# Reshaping a minibinder against a Brochothrix DUF779 protein

The target is a DUF779 domain-containing protein from Brochothrix: MKVTDEAQAFLAPILAAYEALDTICVFDSSCDCGSEHGDATHHHLSLSLEAPLPDDIVMPINGHLNVAWNKELNEKVANIIIDYNDAGLFVRQ

The starting design is a 93-residue minibinder: GLFFLIKKFISYGMVKRQIKRIEFAIEEAKKEDPELAEKLEKLKEILEKRAFSEAFYKLLEKILRKYGKKVKSKKLKEEMKALAAAIEFPSYN

The predicted pose of the binder on its target:
């Protein structure tokens, strides 16, 4: 897993505004409701700013940022990139 | 502000994460305040049935107001605060 310099730069002021929060959580947001594009080979991973769950895996990125995920997602998150562009913060491979 | 951000982008995956967080909080609460644990069980039930509804936030606010300063466990206090503060980033996949 990697977090690009662009994503780190975007997150830095947000984390500074929320003194108790230093973690971006990665979680499975897949939902079958209203699925018109039924390519099930790619899971939907979403991002939140919140404290990690007590049993989450936590990986330090830098002195101000951690990434966390549930161990059930270890294989799915191994090669992801958390990135940022004009569309916002997103996950890619 | 913060409350506005919390309500804008909530997926089913985020609901599942907060159910798990309440489960951890219930376990901690049983150790020091069974009455609080009972209130958190009711909060979990509302989240399961009605997601991030007005009923959920009304009960959460009541719990935080009545028990927030009373709680001795730092871990329990942090989990209860996290329920009110989580922010999900938009996702496009």
């Amino acid at each position: 897993m990697k977090v690009t310099d662009e994503a780190q730069a975007f997150l830095a002021p947000i984390l500074a505004a929320y003194e108790a929060l230093d973690t971006i959580c990665v979680f499975d947001s897949s939902c079958d409701c209203g699925s018109e594009h039924g390519d099930a080979t790619h899971h939907h991973l979403s991002l939140s700013l919140e404290a990690p769950l007590p049993d989450d895996i936590v990986m330090p990125i830098n002195g101000h940022l951690n990434v966390a995920w549930n161990k059930e997602l270890n294989e799915k998150v191994a090669n992801i990139i958390i990135d940022y562009n004009d569309a916002g913060l997103f996950v890619r491979q | 502000g913060l409350f506005f951000l919390i309500k804008k982008f909530i997926s089913y995956g985020m609901v599942k994460r907060q159910i798990k967080r309440i489960e951890f909080a219930i376990e901690e609460a049983k150790k020091e305040d069974p009455e609080l644990a009972e209130k958190l069980e009711k909060l979990k039930e509302i989240l399961e049935k009605r997601a991030f509804s007005e009923a959920f936030y009304k009960l959460l606010e009541k719990i935080l107001r009545k028990y927030g300063k009373k709680v001795k466990s730092k871990k329990l206090k942090e989990e209860m605060k996290a329920l009110a503060a989580a922010i999900e980033f938009p996702s496009y996949n």

The binder's first helix lies across target Phe27 and Leu53 and the acidic Glu50, Asp55 and Asp56. A short binder strand pairs with target Leu47 and Leu49, beside a hydrophobic pocket.

All structures and binding effects here are computed predictions, not laboratory measurements. Each step changes the parent, the best binder so far, and its changes carry forward only if the variant ranks higher.

## The helix and the paired strand

Q: What happens with Arg17His and Ile87Val? Binder Arg17 forms salt bridges with target Glu50 and Asp56 and touches Cys25, Phe27 and Leu53. Binder Ile87 rests against target Tyr18 and Leu49.

A: Predicted affinity falls sharply. Histidine hydrogen-bonds to target Glu50 but forms no salt bridges, while valine keeps the strand pairing without the packing. Either loss could matter.

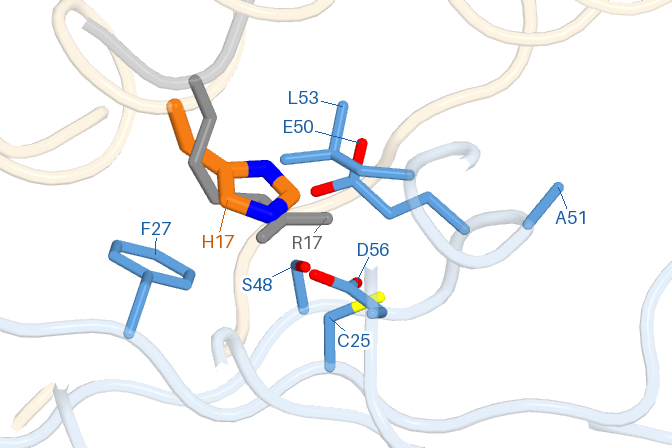
Arg17His, with the old side chain gray, the new one orange and target residues, including Glu50 and Asp56, blue. Only one of the repeated predictions is pictured each time, with dashes for its possible hydrogen bonds; the text counts only contacts that most of the models share.

Q: How do Leu5Tyr and Phe89Glu fare? Binder Leu5 has no stable contact, whereas Phe89 sits in the pocket among target Leu11, Ile24, Leu47, Leu49 and Leu89.

A: The variant ranks lower. Neither new residue engages the target, the binder shifts and the strand pairing breaks. A carboxylate probably suits this oily pocket poorly.

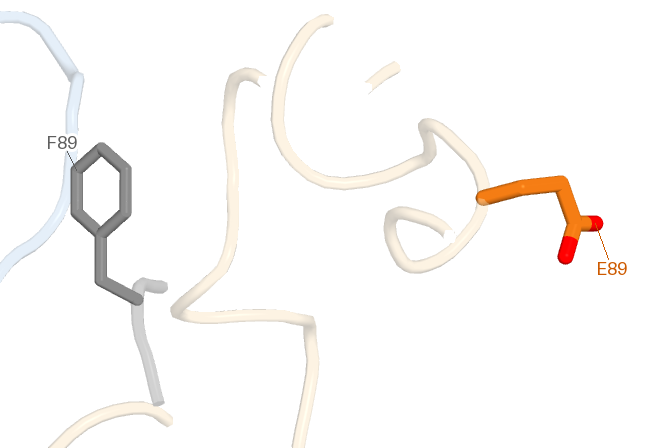
Phe89Glu, with the old binder overlaid on the new pose.

Q: What about Tyr12Lys, Met14Gly and Leu47Gln? Of these binder residues, only Met14 has steady partners, target Phe27 and Ser48.

A: The changes are predicted to be tolerated, and the parent stays. Gly14 only grazes target Phe27, and binder Lys12 brushes target Ser29. Methionine seems dispensable, though new contacts elsewhere may compensate.

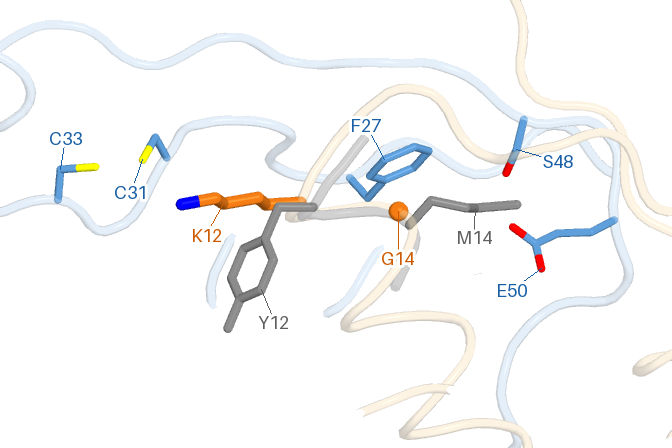
Met14Gly and Tyr12Lys, with target Phe27, Ser48 and Glu50.

Q: What do Arg17Met and Ser91His do? Binder Arg17 pairs with the target's acids, while Ser91 skims target Leu45 and Ser46.

A: This step ranks far lower, with no reliable binding pose. Methionine is long but uncharged, so lost salt bridges are a plausible cause.

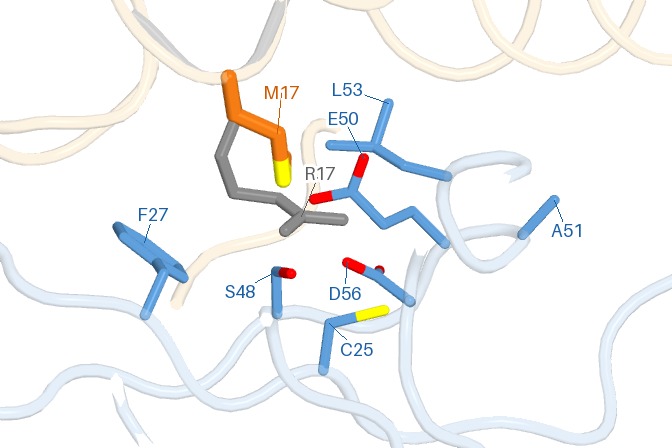
Arg17Met placed on the parent's pose, near target Phe27, Glu50 and Asp56.

Q: Where do Leu2Tyr and Phe89Trp lead? Binder Leu2 has no lasting contact, and Phe89 occupies the target's pocket.

A: Predicted affinity falls. Tyr2 stays free. Tryptophan keeps the backbone bond to target Leu47 and reaches Phe10 and Ile14, but leaves Leu11 and Ile24, suggesting that the larger ring fits less well.

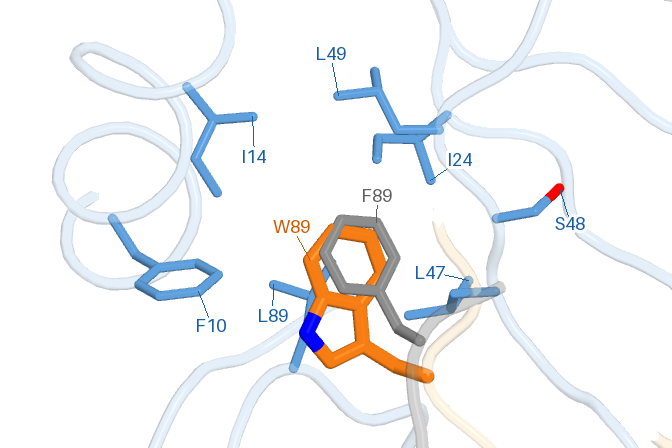
Phe89Trp among target Phe10, Ile14, Ile24 and Leu47.

Q: What follows from Gly13Leu, Met14Asn and Glu79Met? Binder Gly13 lightly touches target residues 27 to 29, Met14 meets target Phe27 and Ser48, and Glu79 leans on target Pro54.

A: The combination is predicted to be damaging. Leu13 reaches target Ser29 and Asn14 retains target Phe27, but Met79 scarcely meets target Pro54. The binder shifts and loses its backbone bond to target Leu49, which may explain the drop.

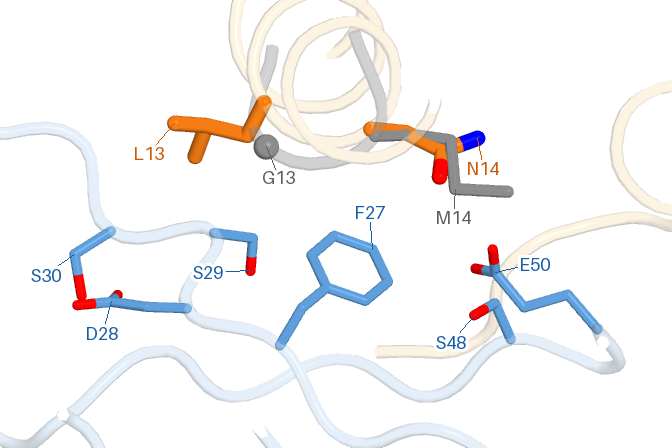
Met14Asn and Gly13Leu beside target Phe27, Ser29 and Ser48.

Q: How about Phe24Arg, Glu79Asn and Ala85Ser? Binder Phe24 covers target Leu53, Pro54 and Asp55, Glu79 shares that proline, and Ala85 grazes target Leu49.

A: Predicted affinity falls steeply. Arg24 gains a salt bridge to target Asp55 but gives up Leu53. Binder Asn79 loses contact, and Ser85 adds little. The new charge pair probably cannot replace the lost packing.

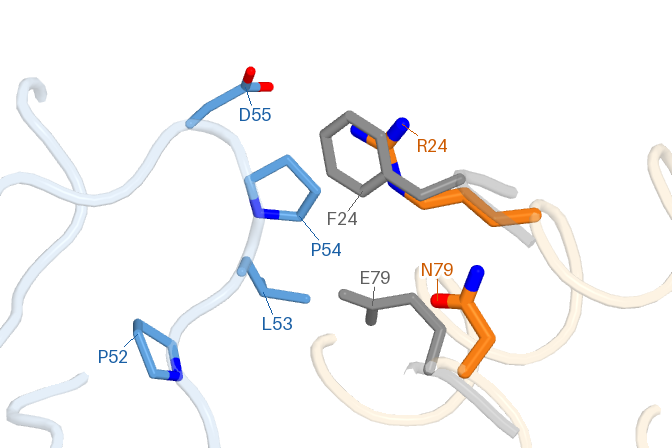
Phe24Arg and Glu79Asn around target Leu53, Pro54 and Asp55.

Q: What comes of Leu2Ala and Phe89Tyr? Binder Leu2 has no regular partner, while Phe89 nestles among the target's leucines.

A: The ranking hardly moves, so the parent stays. Ala2 remains free, and the binder shifts to set Tyr89 against target Tyr18, Leu21 and Leu49. This alternative packing may offset leaving the pocket.

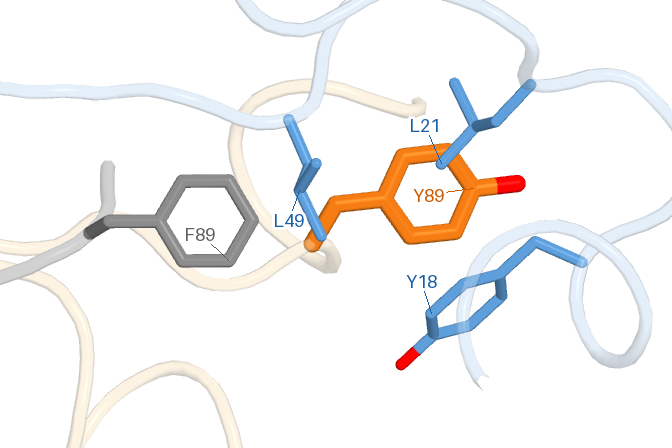
Phe89Tyr near target Tyr18, Leu21 and Leu49, with the old binder overlaid on the new pose.

Q: And Arg17Tyr with Phe24Met? Binder Arg17 bridges target Glu50 and Asp56, and Phe24 lies over the target's Pro54 loop.

A: The pair is predicted to be severely damaging. The binder cannot be placed with confidence. Losing arginine's charge is again a suspect, although Phe24Met may contribute.

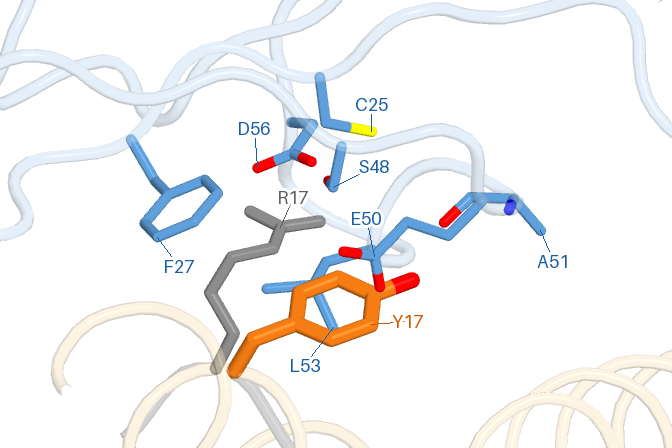
Arg17Tyr placed on the parent's pose, near target Glu50, Leu53 and Asp56.

## The rim of the site

Q: What do Tyr12Lys, Glu38Lys and Ala86Val bring? Binder Tyr12 and Glu38 lack steady contacts, and Ala86 sits against target Glu50.

A: Predicted affinity rises, and this becomes the parent. Lys12 forms a salt bridge with target Asp32, Val86 stays on target Glu50, and Lys38 is free. Extra positive charge may suit the acidic target, though Tyr12Lys brought no gain in its earlier combination.

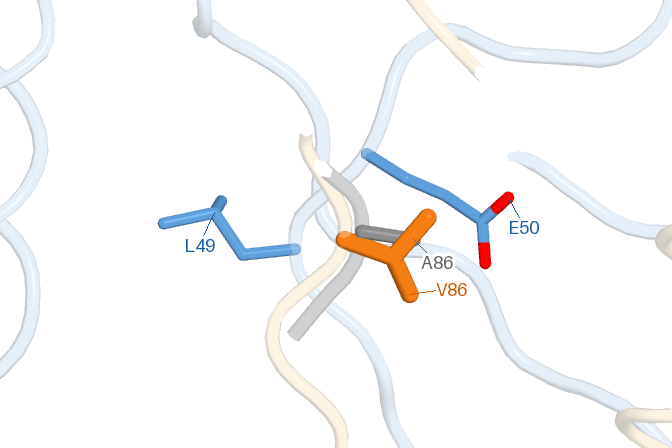
Ala86Val beside target Leu49 and Glu50.

Q: How do Glu79Leu and Ala85Met compare? Binder Glu79 touches target Pro54, while Ala85 only just reaches target Leu21, Leu49 and Glu50.

A: The variant ranks higher, and both changes carry forward. Leucine keeps the proline contact, and methionine settles against target Ala20 and Leu21. Both plausibly match these nonpolar surfaces better.

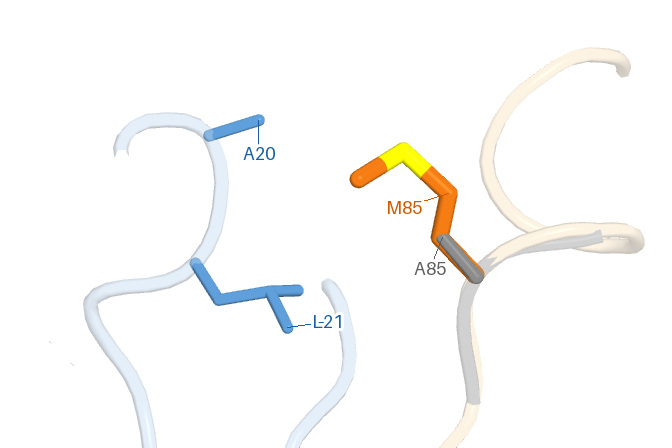
Ala85Met with target Ala20 and Leu21.

## Around target Phe27 and Glu50

Q: What happens with Gly13Ala and Gln18Arg? Binder Gly13 skims target residues 27 to 30, and Gln18 hydrogen-bonds to target Glu50.

A: Predicted affinity falls. Ala13 meets target Phe27, Ser29 and Asp32, and Arg18 pairs with target Glu50. However, binder Arg17 loses target Leu53 and Asp56, perhaps displaced by its new positive neighbor.

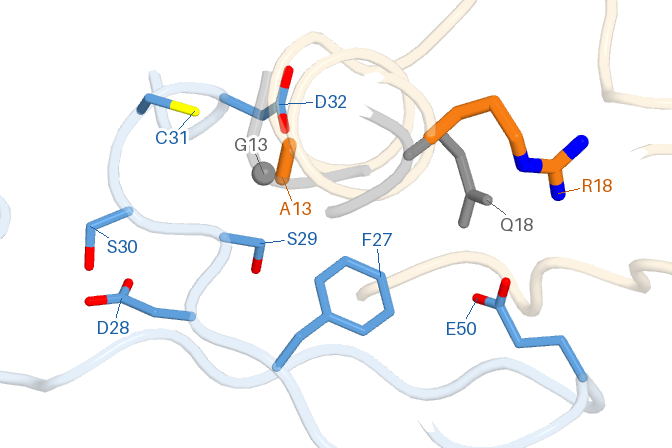
Gly13Ala and Gln18Arg, with target Phe27, Ser29, Asp32 and Glu50.

Q: What about Lys12Asn, Gly13Arg and Ser91Leu? Binder Lys12 pairs with target Asp32, while Gly13 and Ser91 make glancing contacts around target Phe27 and Ser46, respectively.

A: This step ranks far lower. Arg13 reaches target Phe27 and Glu50, but binder Asn12 and Leu91 hold nothing, and Gln18 loses its hydrogen bond. Crowding at target Glu50 and the missing Asp32 bridge could both contribute.

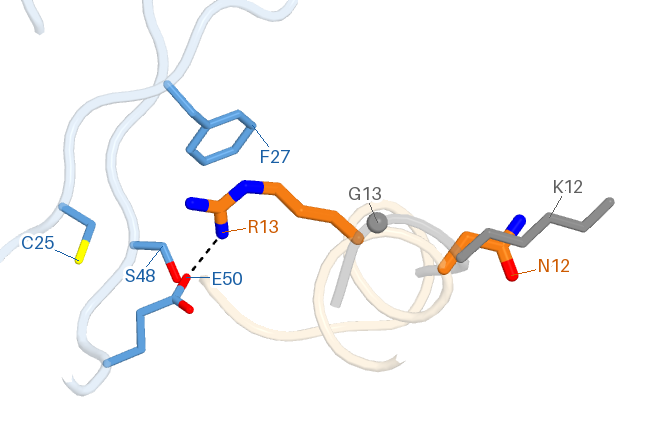
Gly13Arg and Lys12Asn, with target Phe27 and Glu50 and the old binder overlaid on the new pose.

Q: Where do Gly13Thr and Arg17Lys lead? Binder Gly13 brushes the target's Ser29 loop, and Arg17 spans target Cys25, Phe27, Glu50, Leu53 and Asp56.

A: The pair is predicted to be damaging. Threonine adds packing and a hydrogen bond to the backbone of target Asp28, but lysine holds only target Glu50. Charge alone apparently cannot reproduce the reach of arginine's broad, flat tip.

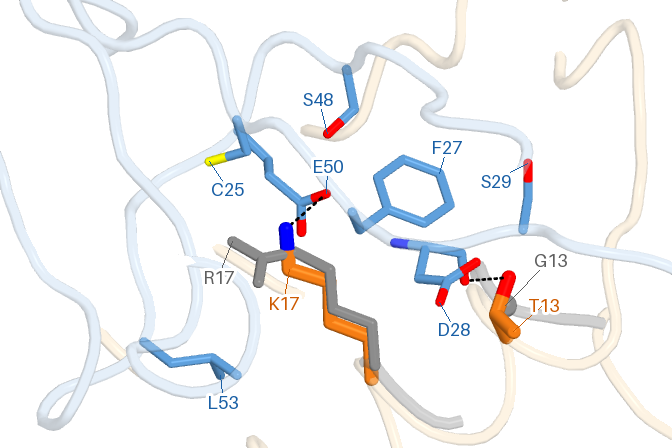
Arg17Lys and Gly13Thr near target Phe27, Asp28 and Glu50.

Q: How do Arg17Ile, Met85Arg and Glu88Trp fare? Binder Arg17 links the target's acids, Met85 covers target Ala20 and Leu21, and Glu88 lies against target Phe27.

A: Predicted affinity falls a long way. No dependable pose emerges, so contacts cannot explain the result, though it resembles the other steps that remove Arg17's charge.

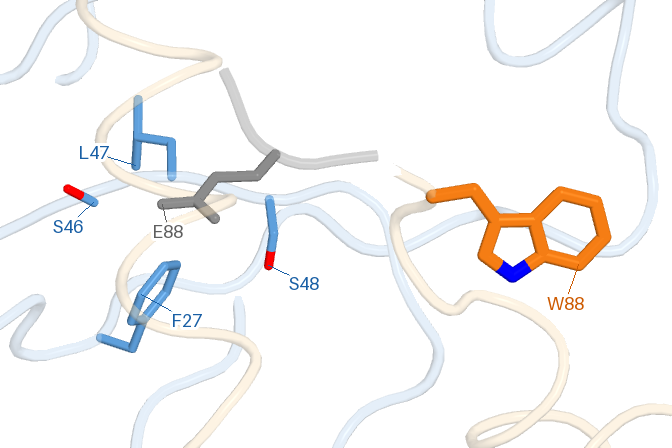
Glu88Trp placed on the parent's pose, beside target Phe27, Ser46 and Ser48.

Q: And Lys12Leu with Arg17Leu? Binder Lys12 forms a salt bridge with target Asp32, as Arg17 does with target Glu50 and Asp56.

A: The variant ranks far lower, and its placement is uncertain. Leucines cannot pair with acids, which is the likely cost.

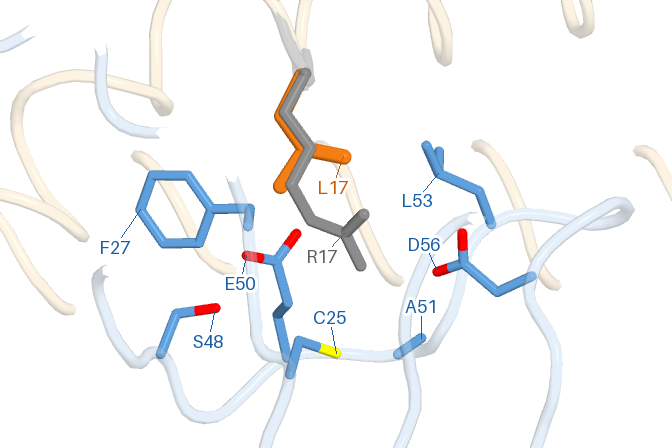
Arg17Leu placed on the parent's pose, near target Phe27, Glu50 and Asp56.

Q: What follows from Met85Gln, Glu88Gly and Ser91Asn? Binder Met85 rests on target Ala20 and Leu21, Glu88 meets target Phe27, and Ser91 grazes target Ser46.

A: These changes are predicted to be very damaging. Gln85 only brushes target Leu21, and the other two disengage. The binder shifts, losing its backbone bond to target Leu49 and some pocket contacts. Flexible glycine may loosen the strand, compounding the lost packing.

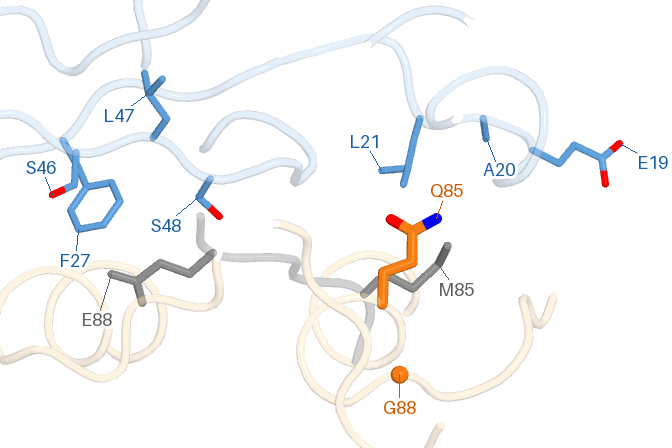
Met85Gln and Glu88Gly, with target Ala20, Leu21 and Phe27.

Q: What do Lys7Ser and Gly13Phe do? Binder Lys7 has no stable partner, and Gly13 lightly touches target residues 27 to 30.

A: Predicted affinity rises, and both changes are kept. Ser7 stays free, while Phe13 spreads over target Phe27, Ser29 and Ser30. Binder Phe3 also gains target Tyr18. The added ring probably helps by covering underused surface, though it is not tested alone.

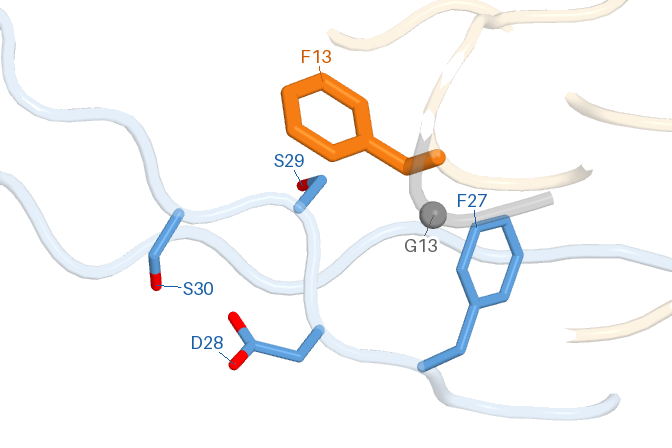
Gly13Phe beside target Phe27, Asp28, Ser29 and Ser30.

## The whole interface

The best design carries Lys7Ser, Tyr12Lys, Gly13Phe, Glu38Lys, Glu79Leu, Ala85Met and Ala86Val. It ranks far higher than the start and has a confidently predicted interface: GLFFLISKFISKFMVKRQIKRIEFAIEEAKKEDPELAKKLEKLKEILEKRAFSEAFYKLLEKILRKYGKKVKSKKLKELMKALAMVIEFPSYN

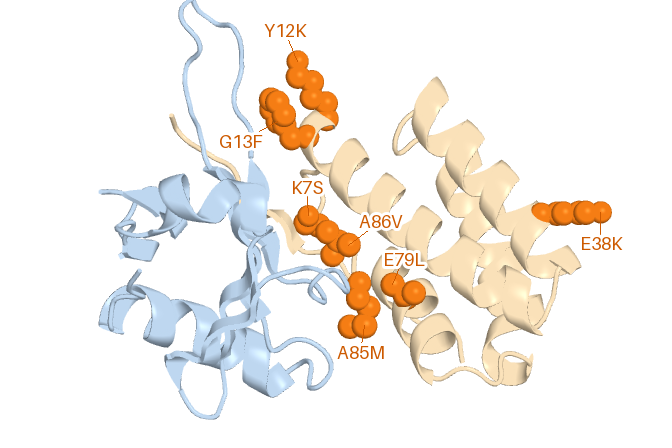
The final complex, with the target pale blue, the binder pale orange and the side chains that differ from the start as orange spheres.

The predictions most consistently favor arginine at binder position 17, where it combines packing with salt bridges to target Glu50 and Asp56. Every step replacing it ranks lower, although each includes other changes. Binder Gln18, Lys20 and Arg21 complete the polar network. Lys12 is less certain, since its salt bridge is not among the final contacts.

Around this network, the predictions favor nonpolar side chains: binder Phe24 and Leu79 on target Pro54, Met85 on target Ala20 and Leu21, and Phe13 on target Phe27. Other replacements at position 13 appear only in lower-ranking combinations. They also favor a paired strand at binder positions 87 to 89, with Phe89 in the pocket, although tyrosine is tolerated in a shifted pose.

The changes they argue against are an acid or tryptophan at binder position 89, glycine within the strand, polar replacements at 24 and 85, and extra arginines crowding target Glu50.